Q: The target is the head decoration protein from Barbavirus: MAIGVTKVASDFTNESDLIKHESGKIWGYCRGNVTVAAAKVRGDLIQADGALAATEAAIVGVVINDTAAGESAQYLKRGECGVLKTALVYAALTPATVDARLEALGIQVIREYV

The starting minibinder is: MSSMERRQLLLARPIYARLFAERLAEMGVSSADELSPEQRAELQREVEREAEREAAREMARMQ

The two are predicted to dock like this:
């Protein structure tokens, strides 16, 4: 059966679908880790305990890579970095308020030029 | 993570948004800010798990 061997490359390591720039002078400066009780996907907005943020003010960062339940999720926790707006998973949160919260953390929200 | 697992989780996000709003309405509040931190955390975890279960059922129906 060949179905399981046809995987899109973007499903494995495509941090670039989210992160457009990240401070590179100190390895991992912008990144943190948290164990998630439920699985997360790239672009999820999380709070300190790793759950989906219940409010915009609770957001501590943006999940970088898809992460299974019980595993450590790597997330962007602070600047200087930038993420693509269309890659963010807003869920129940208000996009404009989310974007402002991320900017306050030093995470620039990048939109396509109109 | 597999392509199907990712698709299921992405499907779960709009379901989460709907369920969370329904639970807040059942509790008589308009926003999570009106809940105690403990109530909010418990509700979030419950809704996240419920949304994943519903997404899994929807994915199974599509097969």
């Amino acid at each position: 059966m060949a179905i399981g061997v046809t995987k899109v490359a973007s499903d494995f390591t495509n941090e670039s679908d989210l992160i457009k720039h990240e401070s590179g002078k100190i390895w991992g400066y912008c990144r943190g880790n948290v164990t998630v009780a439920a699985a997360k996907v790239r672009g999820d907005l999380i709070q300190a305990d790793g759950a989906l943020a219940a409010t915009e003010a609770a957001i501590v960062g943006v999940v970088i890579n898809d992460t299974a339940a019980g595993e450590s999720a790597q997330y962007l926790k602070r600047g200087e970095c930038g993420v693509l707006k269309t890659a963010l998973v807003y869920a129940a949160l208000t996009p404009a308020t989310v974007d402002a919260r991320l900017e306050a953390l030093g995470i620039q929200v990048i939109r396509e030029y109109v | 993570m597999s392509s199907m697992e990712r698709r299921q989780l992405l499907l779960a996000r709009p379901i989460y948004a709907r369920l969370f709003a329904e639970r807040l309405a059942e509790m008589g509040v308009s926003s999570a800010d009106e809940l105690s931190p403990e109530q909010r955390a418990e509700l979030q975890r419950e809704v996240e798990r419920e949304a994943e279960r519903e997404a899994a059922r929807e994915m199974a129906r599509m097969q």

A: All structures here, and all judgments of whether a change strengthens, weakens or preserves binding, are computed rather than measured.

Q: What does R to L at binder position 13 do?

A: R13, in the first helix, forms a salt bridge with target D44, hydrogen-bonds to the backbone of target A39 and rests against target L52 and V89. The mutant comes out far behind in the prediction, with no reliable bound arrangement. Leucine offers hydrophobic surface but neither a charge nor a side-chain hydrogen-bond donor, so the polar interactions probably matter.

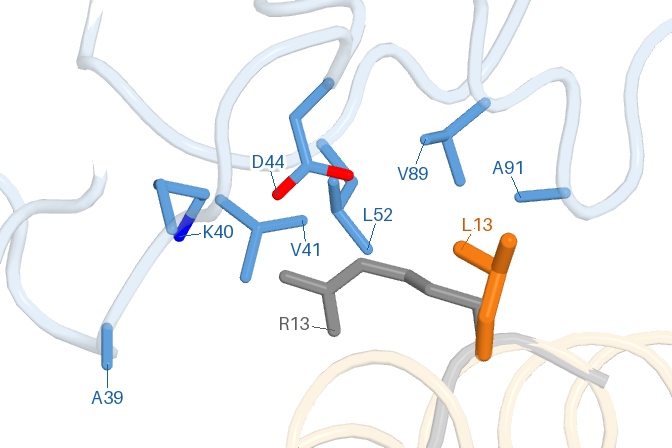
R to L at position 13, overlaid on the baseline pose near target A39, D44, L52 and V89, with the old side chain gray, the new one orange and target residues blue. The close-ups each come from a single predicted structure, whose polar contacts are dashed; the description keeps to bonds found in a majority of the models.

Q: And R to E at position 13?

A: This reverses the charge that pairs with target D44. The prediction puts it far behind the baseline, and its placement on the target is uncertain. Glutamate would be expected to repel the aspartate, and it cannot donate arginine's hydrogen bond.

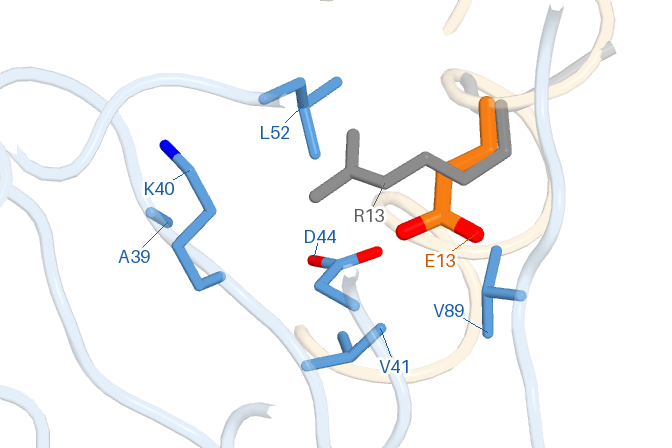
R to E at position 13, overlaid on the baseline pose beside target A39 and D44.

Q: What about E to M at position 52?

A: Binder E52, in the second helix, only grazes target A38 and A39. The mutant comes out behind. Methionine finds no lasting contact, and binder E48 loses its contact with target A38. This peripheral site seems to give a hydrophobic side chain little to hold.

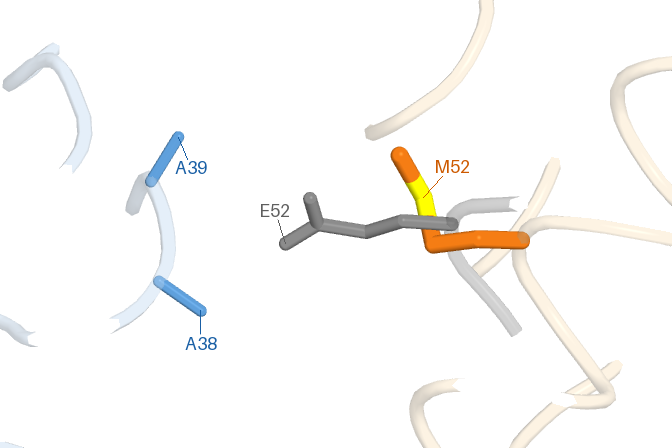
E to M at position 52, with target A38 and A39.

Q: How does R to H at position 13 fare?

A: It replaces the arginine linking target D44 and the A39 backbone. It lands far behind in the prediction, without a dependable pose. Histidine can donate a hydrogen bond, but it is shorter and mostly uncharged at neutral pH, so it probably cannot serve both partners.

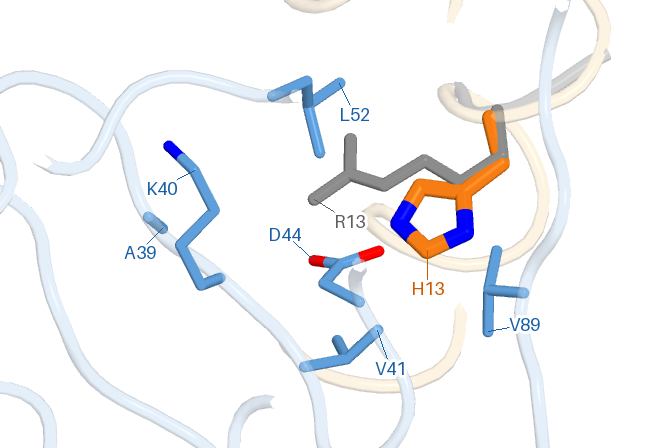
R to H at position 13, overlaid on the baseline pose near target A39, D44 and L52.

Q: And R to Y at position 13?

A: Besides its polar links, R13 lies against target L52 and V89, surfaces a ring might cover. The mutant comes out far behind, again with no trustworthy pose. Tyrosine's bulk and hydroxyl apparently cannot stand in for a flexible chain with a positive tip.

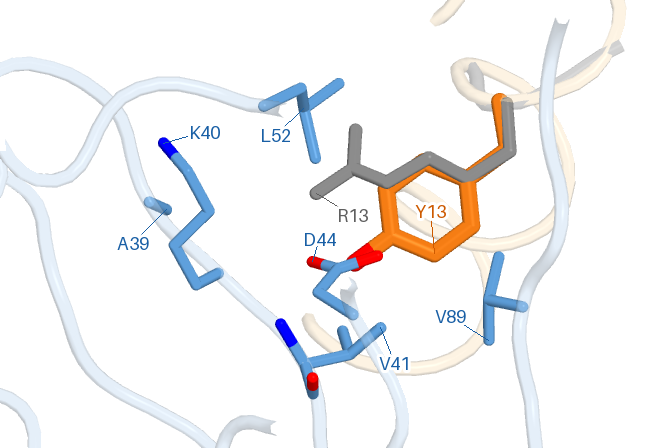
R to Y at position 13, overlaid on the baseline pose with target D44, L52 and V89.

Q: What happens with E to V at position 48?

A: E48, in the second helix, touches target A38 and L52 and makes a salt bridge with target K40. This mutant comes out ahead in the prediction and becomes the baseline. Valine only brushes A38 and L52, while binder R13 gains contact with target A91 and binder Q44 loses contact with target A54. The salt bridge appears dispensable, perhaps because exposed charges are already well satisfied by water, but the contacts do not clearly explain the gain.

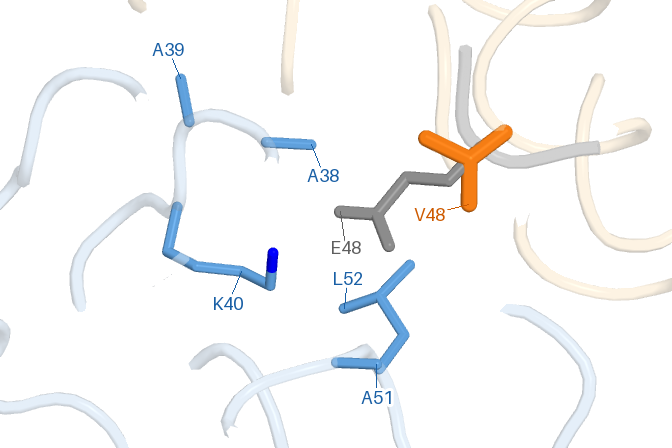
E to V at position 48, with target A38, K40 and L52.

Q: What about A to G at position 32?

A: A32 sits in the binder's loop, lightly touching target A54 and T55. The mutant falls far behind the new baseline in the prediction. Glycine keeps no stable contact. So small a loss of surface hardly explains the drop; added flexibility may unsettle the loop between the helices.

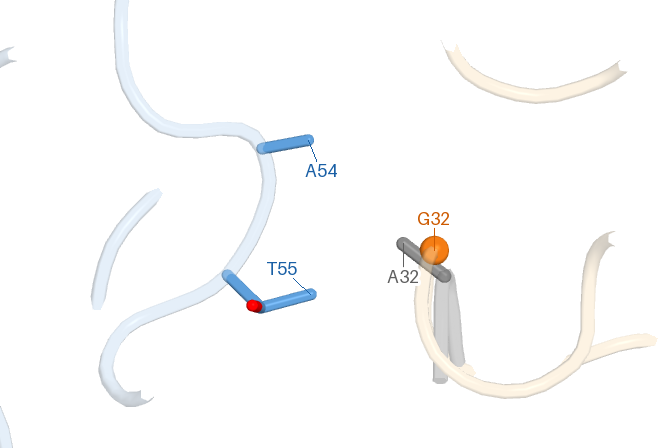
A to G at position 32, with target A54 and T55.

Q: And L to V at position 9?

A: L9, in the first helix, lies against target A39 and V41. The prediction places this mutant far ahead, so V9 joins V48 in the baseline. Valine touches only V41. Elsewhere, binder R40 gains target T55, binder R13 loses target A91, and binder D33 approaches the similarly charged target E56. A shorter side chain may let the binder settle differently, though these contacts do not account for so large a gain.

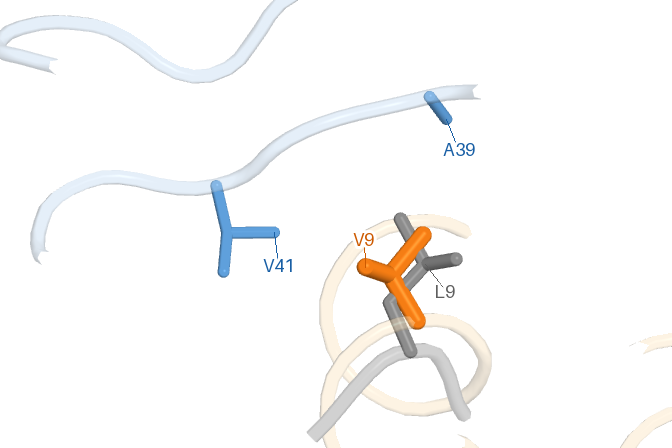
L to V at position 9, with target A39 and V41.

Q: How about Y to R at position 16?

A: Y16, in the first helix, covers target L52, A91 and A92. The mutant comes out far behind, and no convincing bound pose emerges. This patch is nonpolar, so arginine likely brings in a charge with no partner while giving up the ring's packing.

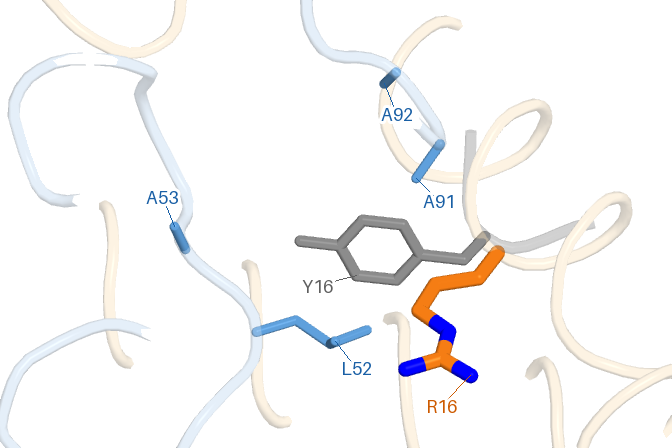
Y to R at position 16, with target L52, A91 and A92.

Q: What does Q to F at position 44 do?

A: Binder Q44, in the second helix, hydrogen-bonds to the backbone of target L52. In the prediction, the mutant ends up far behind. Phenylalanine does lie against target L52 and A54, but binder R13 loses its hydrogen bond to target A39, and binder D33 and R40 lose target T55 and A54, respectively. The ring may be too bulky, nudging the binder out of position.

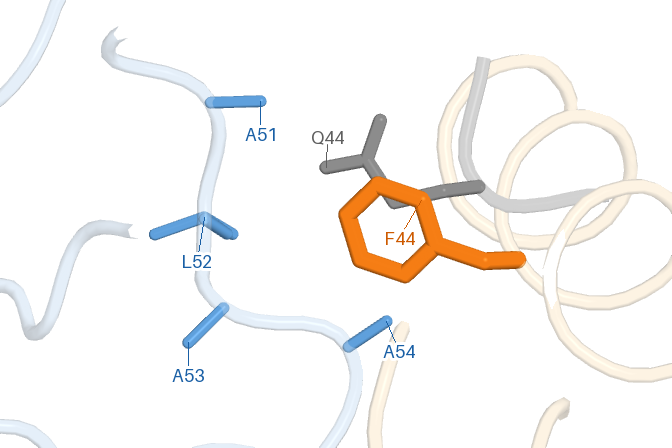
Q to F at position 44, with target L52 and A54.

Q: And Y to L at position 16?

A: This replaces the ring over target L52, A91 and A92 with a smaller hydrophobic group. It comes out behind. Leucine just skims L52 and A91. Binder R13 and Q44 pick up target A91 and A54, respectively, but R13 loses its backbone hydrogen bond and binder R40 loses target A54. Leucine probably suits the patch better than arginine, yet covers too little of it.

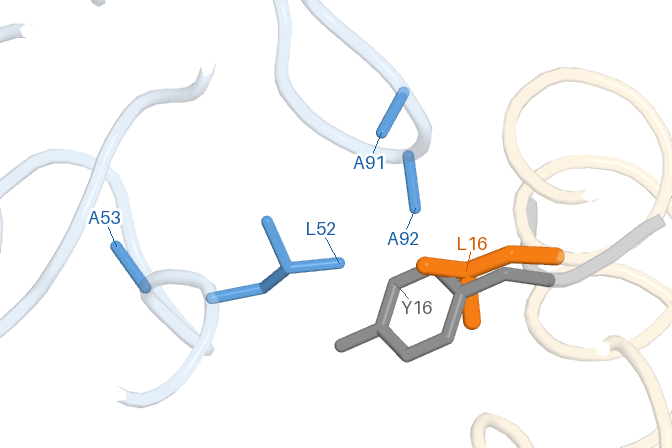
Y to L at position 16, with target L52, A91 and A92.

Q: What about R to H at position 13, now with V9 and V48 present?

A: R13 still engages target D44, A39, L52 and V89 in this baseline. The mutant again comes out far behind in the prediction, with no reliable pose. The valines apparently do not relieve the dependence on arginine's charge and reach.

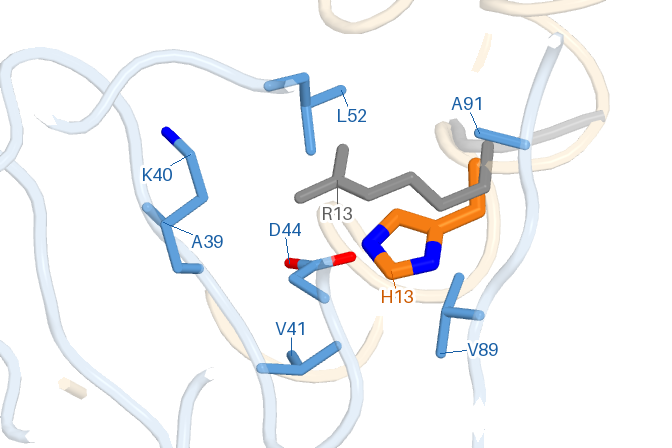
R to H at position 13, overlaid on the baseline pose with target A39, D44, V89 and A91.

Q: How does R to Y at position 40 fare?

A: Binder R40, in the second helix, rests on target A54 and T55. The mutant is predicted to come out far behind. Tyrosine touches A54 and hydrogen-bonds to the backbone at target L52 and A54, but binder F20 loses target A92 and binder D33 moves away from target T55 and E56. Accommodating the rigid ring may cost more than its hydrogen bonds return.

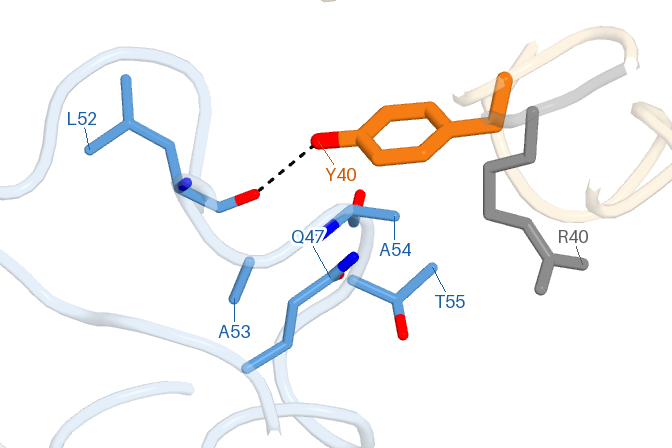
R to Y at position 40, with target L52, A54 and T55.

Q: And F to E at position 20?

A: F20, in the first helix, sits against target A92. The prediction leaves this mutant far behind, its position on the target unresolved. A carboxylate is probably a poor match for that nonpolar surface, and losing the ring might also loosen the binder's own fold.

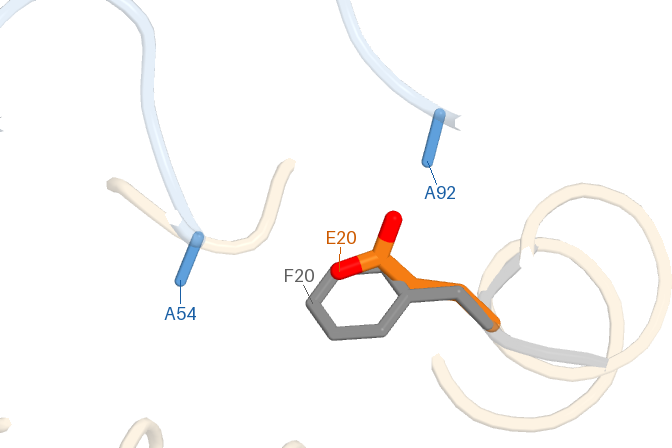
F to E at position 20, overlaid on the baseline pose with target A54 and A92.

Q: What about A to Y at position 17?

A: A17, in the first helix, also touches target A92. The mutant comes out behind. Tyrosine reaches target A91, A92 and L93 and hydrogen-bonds to the backbone of target A53. Binder M1 and R6 gain target V41, and binder L10 gains target V89. However, binder Y16 loses A91 and A92, and R6 stops packing against target D66. The large ring seems to shift the helix and displace its neighbor.

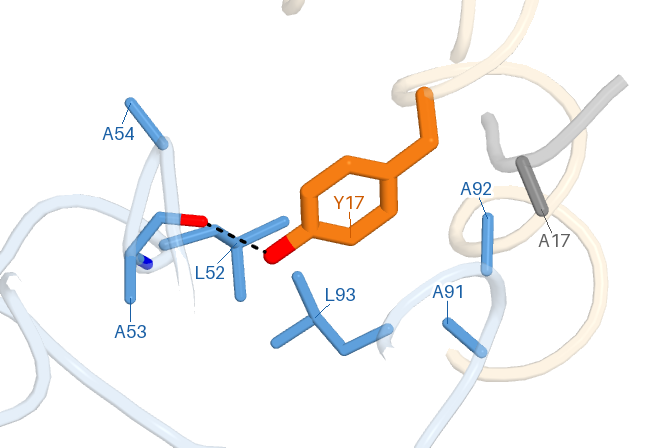
A to Y at position 17, with target A53, A91, A92 and L93.

Q: And Q to V at position 44?

A: This removes binder Q44's hydrogen bond to the target L52 backbone. The mutant comes out ahead in the prediction and becomes the baseline. Valine nestles against target A54, which binder F20 now also reaches, while binder R40 loses target T55. Since phenylalanine fell far behind here, the benefit probably depends on being compact as well as nonpolar.

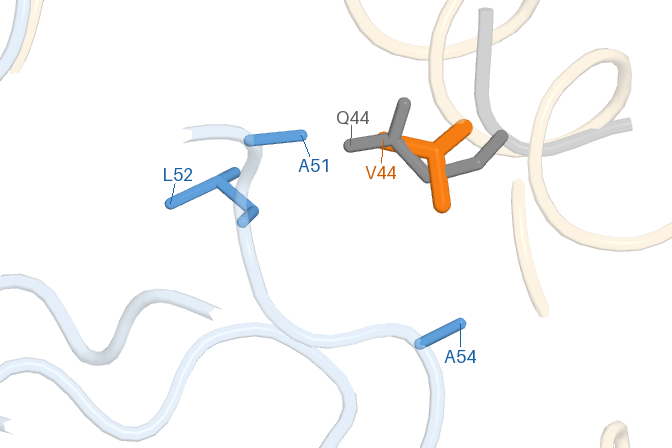
Q to V at position 44, with target A51, L52 and A54.

Q: Which design is best overall?

A: The one with valine at positions 9, 44 and 48. It comes out far ahead of the start in the prediction, with a confidently modelled interface: MSSMERRQVLLARPIYARLFAERLAEMGVSSADELSPEQRAELVREVVREAEREAAREMARMQ

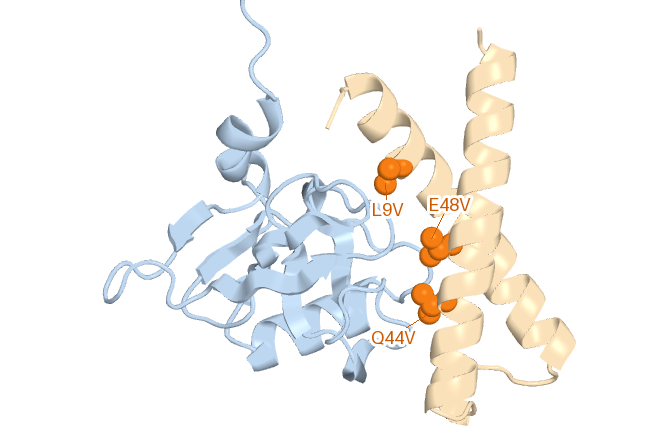
The final complex, with the target pale blue, the binder pale orange and side chains that differ from the start as orange spheres.

Q: What does this target want from a binder?

A: The predictions favor arginine at binder position 13, pairing with target D44 and the A39 backbone. They favor aromatic rings at binder positions 16 and 20 over the nonpolar surface of target L52, A54, A91 and A92, with a small alanine at 17. Compact valines are preferred at binder position 9 against target V41, at 44 against target A54, and at 48. Binder R40 and A32 are worth keeping. Binder R6's salt bridge to target D66 and binder L10's contact with target V41 persist, but no substitution tests them.

The predictions disfavor replacing R13, putting charges at binder positions 16 or 20, glycine at 32, methionine at 52, and large rings at 17, 40 or 44, where new contacts come at the expense of existing ones.